# A nanobody against 7,8-dihydroneopterin aldolase

The starting design is a nanobody (VHH) that sits against a short helix, and the residues flanking it, on 7,8-dihydroneopterin aldolase from Alphaproteobacteria.

Target sequence: MKTEIIIRNLRIHGYHGLKEAEKALGQIFEVDITCDMHTDVPPRDVMEDTVCYGEICDLVVSVSENEVFNLIETLAERIASAIFASFPPIQKVRVEIRKPRAPIRHIVNHVGIAIERDRHG

Starting design: QVQLVESGGGLVQAGGSLRLSCAASGFTVSDNSMAWFRRAPGKEREFVAAIRYKKPRTFYTDSVKGRFTISRDHAKNTVSLQMNSLRPEDTAVYYCATGLLSDGLYYWGQGTRVTVSA

In silico complex, binder last:
């Protein structure tokens, strides 16, 4: 059985970025996460047989609160690595990070990046 | 309504001291990151000092370390910049700023002028 865990638009605060205002004042980032997991047996109606999306959100918040990166690509890679380390059933992770208030001179809704990682590949 | 109002600027001789204050309204200073920036005539606005809200660490640009101290007062809802051993190159308009968590926007005060004479 294949299960996809979906987290859309998790809003997190962090000091990530290259500009002085970003490092000094921080900003809100928007994060989408998709985790694929596979089980060989039908799931029981118990938490031990699945992965809690609330715990994934807590982990993402913790990574952003405890570290500061120049590039949001680095933040995304660290989030993916932390998810694999903390949730053994997860086999693939997609992380998208958006800056809705990016300090660029162009008019956009947001800019962002996305990465996709397989646990073994 | 979010407002930041700086005060305490003025003319001072080199080696002297000034204390800048930033009165905040519409939000709680202790719940948000606060910073001071400055703009010298003809130059870009540059970072001076910051205090983060959650882990209240202070950060300073290298040229002011050991001379300037950022602090906040929860009861008065203010952030301050104590500036000691002032130099002519500290002459600038000083701006208070916050990155407000509730809306994700940056807010800036109007600035207060500091002039350091030789």
């Amino acid at each position: 059985m294949k299960t996809e865990i979906i987290i859309r638009n998790l809003r997190i605060h962090g000091y990530h970025g290259l500009k002085e205002a970003e490092k000094a004042l921080g900003q809100i980032f928007e994060v989408d996460i998709t985790c694929d997991m596979h089980t060989d047996v039908p799931p029981r109606d118990v938490m031990e047989d699945t992965v809690c999306y609330g715990e994934i959100c807590d982990l993402v918040v913790s990574v952003s609160e405890n570290e500061v990166f120049n590039l949001i690509e680095t933040l995304a890679e660290r989030i993916a690595s932390a998810i694999f380390a903390s949730f053994p059933p997860i086999q693939k992770v997609r992380v998208e990070i958006r800056k809705p208030r990016a300090p660029i001179r162009h008019i956009v809704n947001h800019v962002g990046i996305a990465i996709e990682r397989d646990r073994h590949g | 309504q979010v407002q930041l109002v700086e005060s305490g600027g003025g003319l001072v001789q080199a080696g002297g001291s000034l204390r800048l204050s930033c009165a905040a309204s519409g939000f709680t200073v202790s719940d948000n990151s606060m910073a001071w920036f400055r703009r010298a005539p003809g130059k870009e606005r540059e970072f001076v000092a910051a205090i983060r809200y959650k882990k209240p660490r202070t950060f300073y640009t290298d040229s002011v370390k050991g001379r300037f101290t950022i602090s906040r007062d929860h009861a008065k809802n203010t952030v301050s910049l104590q500036m000691n051993s002032l130099r002519p190159e500290d002459t600038a308009v000083y701006y208070c700023a916050t990155g407000l968590l509730s809306d994700g926007l940056y807010y800036w005060g109007q600035g207060t002028r500091v002039t350091v004479s030789a």

Numbering is sequential along each chain, without an antibody scheme. The binder's framework residues F37 and F47 cover target E20 and A24, while its S33, A35 and Y106 surround target L25. Binder S33 and R52 meet target Y15, and binder L101 and L105 rest on target H13 and R101, respectively.

All structures here, and all verdicts on whether binding rises, falls or holds, come from computation rather than measurement. Each variant is compared with its parent, the best design so far.

## The CDR loops around target Y15 and I28

What does Y53L/G104M, in CDR2 and CDR3, do?

Prediction: Binding is essentially unchanged in the model. Binder Y53 only grazes target H13 and Y15, whereas L53 hydrogen bonds to Y15 through its backbone. M104 reaches target I28 and P100, where glycine merely brushes R101, and binder F59 settles on target A24. These added contacts bring no clear advantage, so the starting design remains the parent.

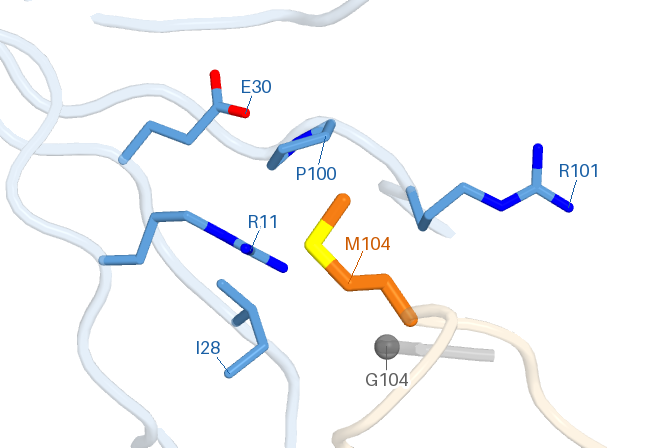
G104M near target I28, P100 and R101, with the old residue gray, the new one orange and target residues blue. Dashes in these pictures mark polar contacts in a single prediction; the text goes by what most predictions agree on, which may be fewer bonds.

How does R52V/K54A/A97L, spanning the same loops, fare?

Prediction: Computed binding is greatly reduced, and no reliable pose emerges. In the parent, R52 lies against target Y15 and hydrogen bonds to the K23 backbone, while binder K54 forms a salt bridge with target E65. Valine and alanine cannot supply those polar interactions, and leucine at 97 may crowd target L25.

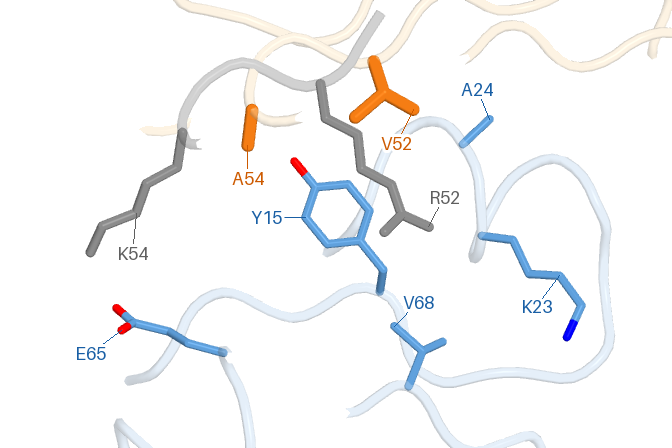
R52V and K54A beside target Y15, K23 and E65.

What if S33R/G104D puts charges into CDR1 and CDR3?

Prediction: Modelled binding is reduced, with the binder's placement uncertain. The small S33 hydrogen bonds to target Y15 right beside L25, a space that may not hold arginine. The aspartate could also contribute.

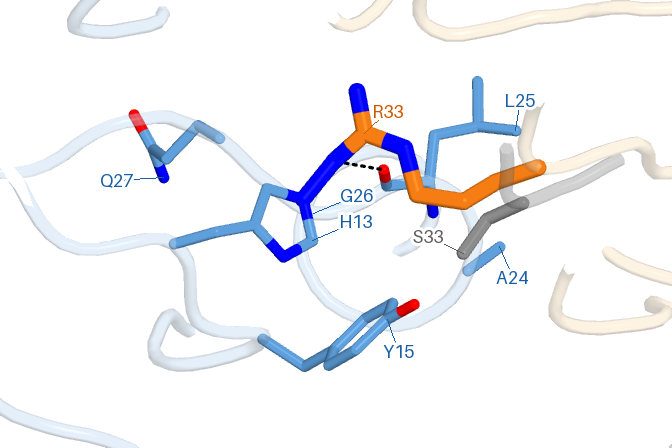
S33R among target H13, Y15 and L25.

And G99Y/L101P, both within CDR3?

Prediction: This pair improves predicted binding. G99 hardly reaches target L25, but Y99 lies along L25, G26 and Q27 and hydrogen bonds to the I28 backbone. Binder position 101 trades target H13 for I28, and binder R52 loses its bond to target K23. Tyrosine plausibly fills empty space while proline stiffens the loop, though their shares cannot be separated. Both are carried forward.

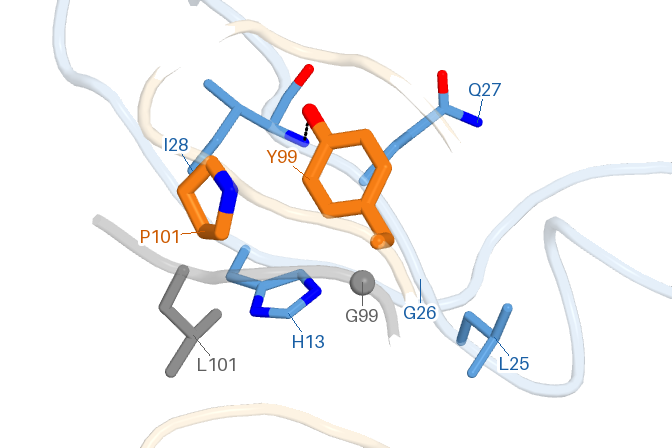
G99Y and L101P with target H13 and the stretch from L25 to I28.

## The aromatic contacts along target L25 to I28

What follows from R52E/Y106F, in CDR2 and CDR3?

Prediction: Expected binding is sharply reduced, leaving no dependable pose. The parent's Y106 rests on target A21 and L25 and hydrogen bonds to the G26 backbone. Phenylalanine keeps the ring but lacks the hydroxyl. Glutamate meanwhile reverses the charge beside target Y15, so either replacement could be responsible.

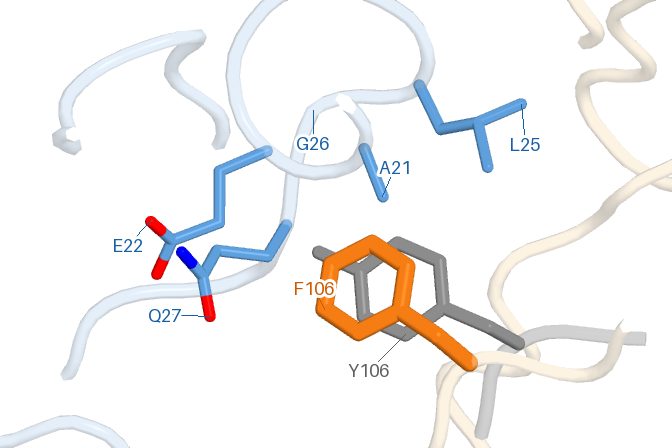
Y106F beside target A21, L25 and G26.

Suppose CDR3 takes A97H/T98Y/Y106R instead?

Prediction: There is a large reduction in predicted binding, and the complex is poorly defined. Binder A97 and T98 only skim target L25, yet may have no room for rings. Arginine also removes the aromatic surface that Y106 presents to target A21 and L25.

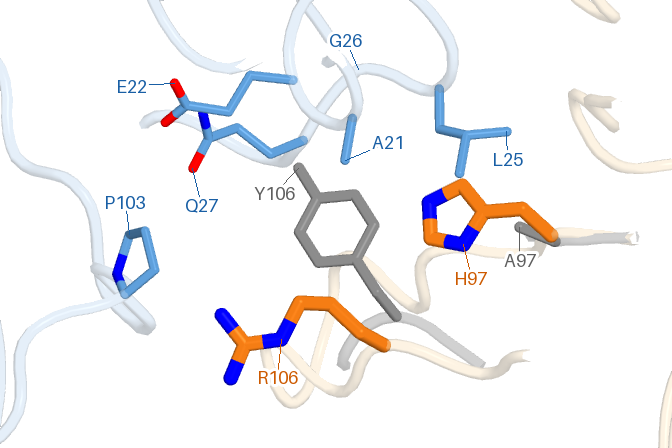
Y106R and A97H, laid onto the parent's pose, near target A21, L25 and G26.

What about Y99I/G104Y, which relocates a tyrosine within CDR3?

Prediction: Modelled binding is strongly reduced, with no trustworthy placement. Short, branched isoleucine probably cannot follow Y99 along target L25 to Q27, and its side chain cannot hydrogen bond to I28. What the new ring at 104 does near target R101 is unknown.

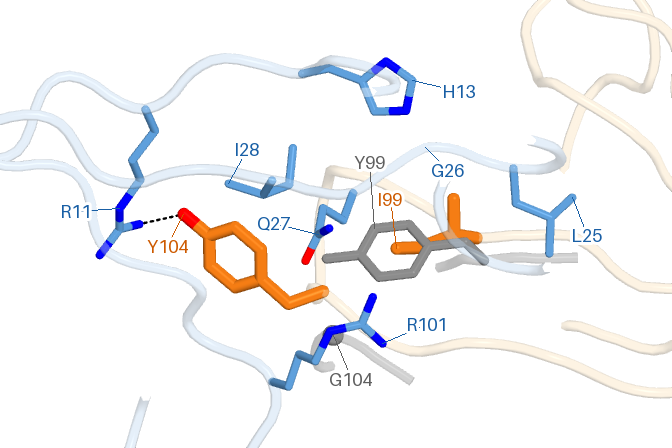
Y99I and G104Y with target L25, Q27, I28 and R101.

How does the binder respond to A35V/G104E/Y106S, across CDR1 and CDR3?

Prediction: Its computed binding is greatly reduced, and its pose is unresolved. Binder A35 and Y106 both touch target L25. Enlarging one while shrinking the other may spoil that fit, and serine is probably too short to reach the target's G26 backbone. The glutamate's part is unclear.

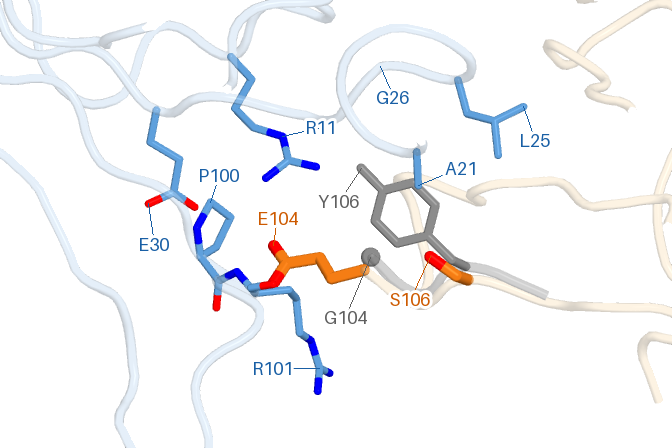
Y106S and G104E, overlaid on the parent's pose, near target A21, L25 and R101.

What happens with S33F/K54D/Y99M, one replacement in each CDR?

Prediction: The trio markedly reduces predicted binding and yields no convincing pose. Three polar links are at stake: binder S33 to target Y15, binder K54 to target E65, and binder Y99 to the target's I28 backbone. None of the new side chains is suited to preserving its link.

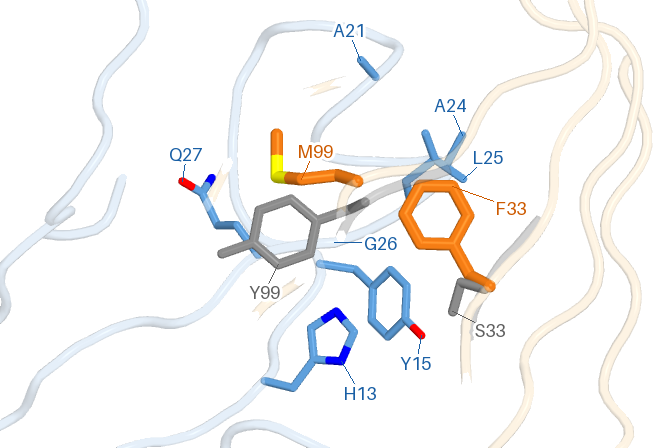
Y99M and S33F, placed on the parent's pose, with target Y15, L25 and Q27.

Where does R52F/Y99T, in CDR2 and CDR3, lead?

Prediction: Expected binding is much reduced, without a settled arrangement. Threonine retains a hydroxyl but lacks the reach of Y99 across target G26 and Q27. Phenylalanine could in principle stack on target Y15 in place of arginine, but nothing shows that it does.

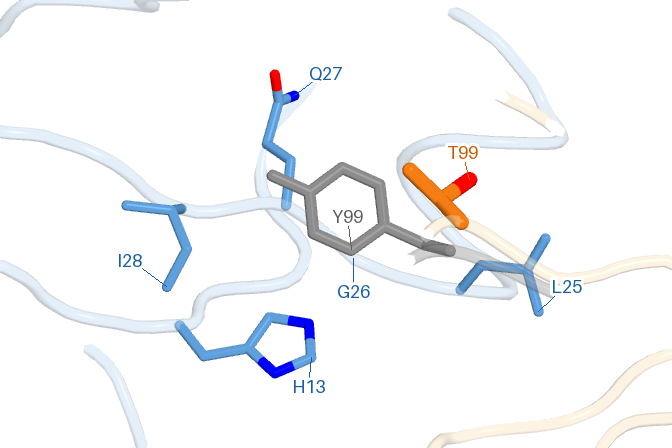
Y99T, superimposed on the parent's pose, beside target G26, Q27 and I28.

## CDR1 and its neighbours at target Y15 and L25

What comes of S33D/R52S, in CDR1 and CDR2?

Prediction: Binding is predicted to be reduced. D33 keeps a hydrogen bond to target Y15 and leans on that residue, but leaves L25. S52 has no lasting contact where arginine lay against Y15. Binder A50 also loses target A24, although binder Y99 gains contact with target I28. Thinner packing around the helix and Y15 may explain the cost.

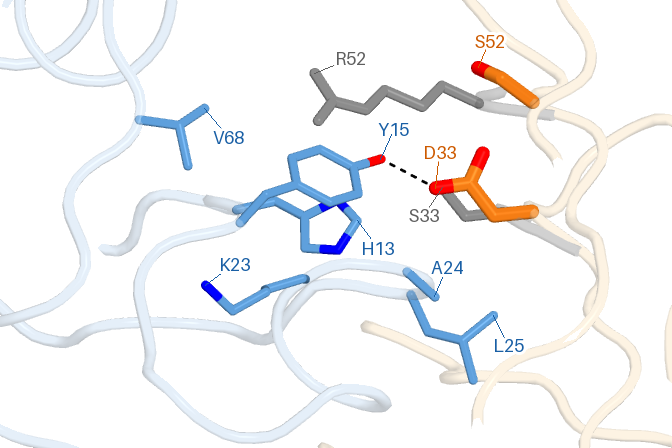
S33D and R52S around target Y15, A24 and L25.

What if M34F/R52F/D103Y adds a ring to every CDR?

Prediction: A steep reduction in modelled binding follows, and no pose can be trusted. In the parent, M34 scarcely meets target L25, R52 lies on target Y15, and the D103 backbone hydrogen bonds to target R101. Position 34 usually faces a nanobody's core, so extra bulk there might also distort CDR1.

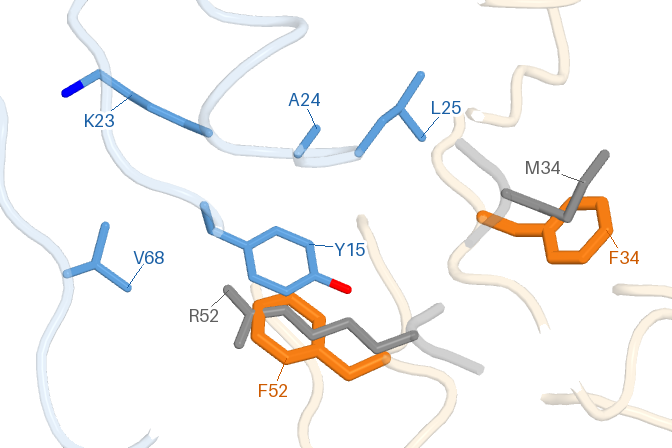
R52F and M34F near target Y15, K23 and L25.

How does S33L/A35V, confined to CDR1, compare?

Prediction: Computed binding is heavily reduced, and the docking position is uncertain. Both original residues already touch target L25. Larger hydrophobic side chains would seem to suit a leucine, but here they may crowd it, and L33 has no hydroxyl to offer target Y15.

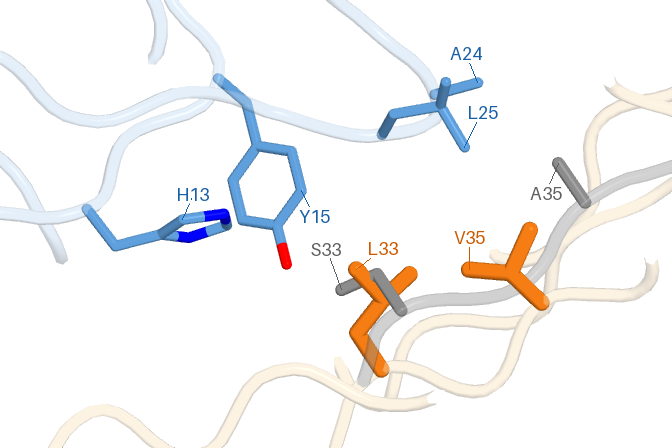
S33L and A35V beside target Y15, A24 and L25.

And S33N/G104L, in CDR1 and CDR3?

Prediction: Binding is improved in the model. N33 keeps serine's contacts with target Y15 and L25 and adds a hydrogen bond to the L25 backbone, as suits an amide that can both donate and accept. L104 covers target I28, P100 and R101, where glycine offered almost nothing. Elsewhere, binder L105 and W108 pick up contacts with target R101 and A21, respectively, while binder F37 and A50 leave target A24 and binder Y99 leaves target L25.

Both replacements pass into the parent. Methionine at 104 reached a similar patch without a clear gain, which hints at a role for N33, but neither variant isolates it.

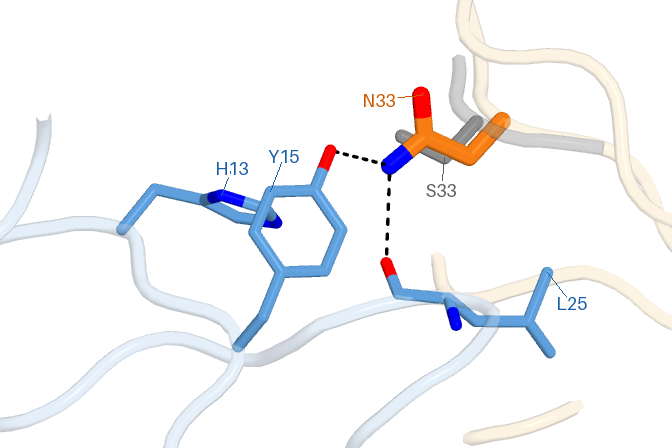
S33N with target H13, Y15 and L25.

## The CDR2 and CDR3 flanks

What is the effect of K54P/S102E/L105E?

Prediction: Together they improve expected binding. Like leucine, E105 lies against target R101, but it adds a salt bridge, a plausible source of the gain. Binder K54 by now only brushes target E65, and neither P54 nor either residue at 102 holds a steady contact. Binder R52 regains its bond to the target's K23 backbone. All three replacements are kept.

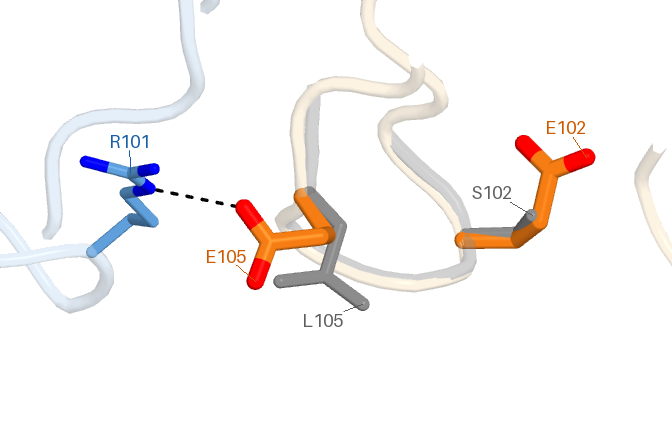
L105E and S102E shown with target R101.

What does R52D/P101S do to this parent?

Prediction: It reduces computed binding. D52 makes only glancing contact with target Y15 and loses arginine's bond to the K23 backbone. S101 still touches target I28, as proline does. The contacts therefore point to position 52, although a looser CDR3 may matter too.

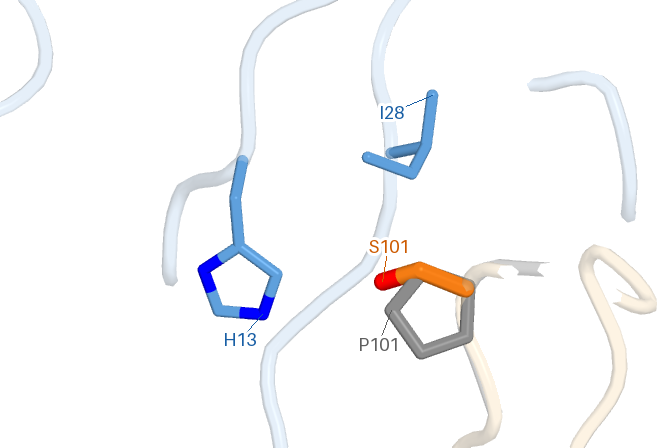
P101S beside target H13 and I28.

What about R52I/A97E?

Prediction: Modelled binding is severely reduced, with no credible pose. Isoleucine lacks the length and hydrogen-bond donors that R52 brings to target Y15 and K23. Glutamate at 97 may also bury a charge near target L25, which alanine just grazes.

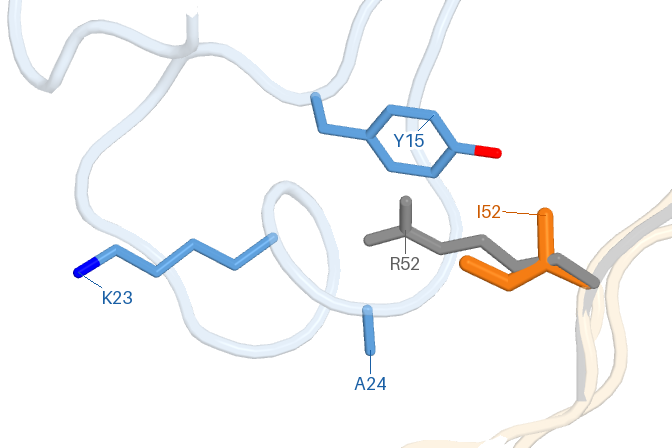
R52I, laid onto the parent's pose, near target Y15, K23 and A24.

How does Y99H/L104G, within CDR3, turn out?

Prediction: The pair leaves predicted binding reduced. H99 retains target Q27 but gives up tyrosine's contacts with G26 and I28, including the backbone hydrogen bond. Glycine at 104 abandons target I28 and P100 and barely reaches R101. Both replacements uncover I28, a likely reason for the loss.

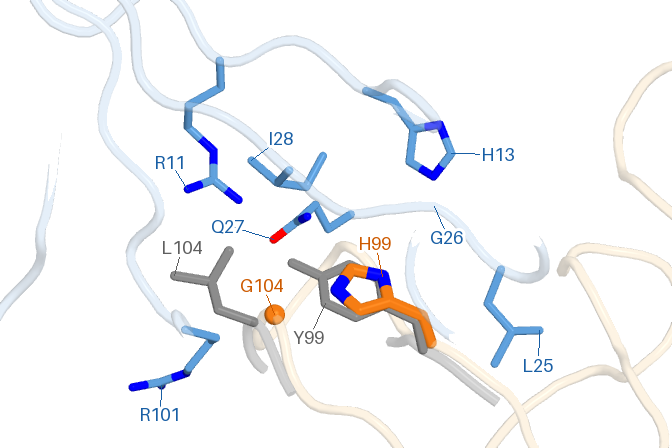
Y99H and L104G with target Q27, I28 and R101.

## The whole interface

The best design carries S33N/K54P/G99Y/L101P/S102E/G104L/L105E. Its predicted binding is greatly improved over the start, and its interface is modelled with confidence.

Final design: QVQLVESGGGLVQAGGSLRLSCAASGFTVSDNNMAWFRRAPGKEREFVAAIRYPKPRTFYTDSVKGRFTISRDHAKNTVSLQMNSLRPEDTAVYYCATYLPEDLEYYWGQGTRVTVSA

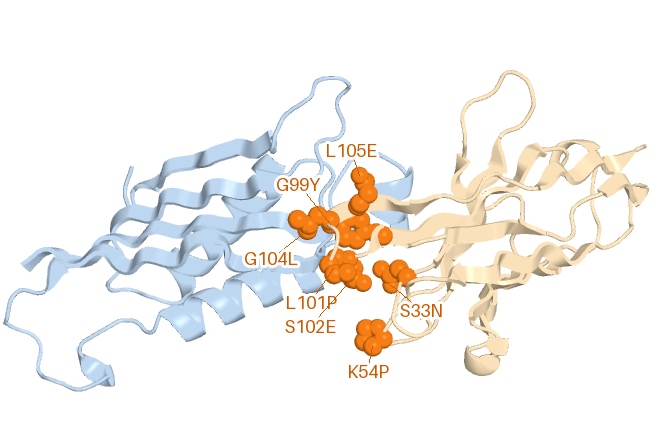
The final complex, with the target pale blue, the binder pale orange and side chains that differ from the start as orange spheres.

The predictions favor a binder that encloses target L25 and hydrogen bonds to the nearby backbone. That means a compact polar residue at binder position 33, asparagine in the best design, a small alanine at 35, and tyrosines at 99 and 106. The aromatic framework residues F37, F47 and W108 cover the target helix, and the long binder R52 spans target Y15 and K23. In CDR3, they favor nonpolar P101 and L104 against target I28, and an acidic residue at 105 opposite target R101.

They disfavor bulky residues at binder positions 33 to 35 and 97, and the loss of R52, Y99 or Y106. Because every variant combines replacements, these preferences are inferences, best supported where the same pattern recurs.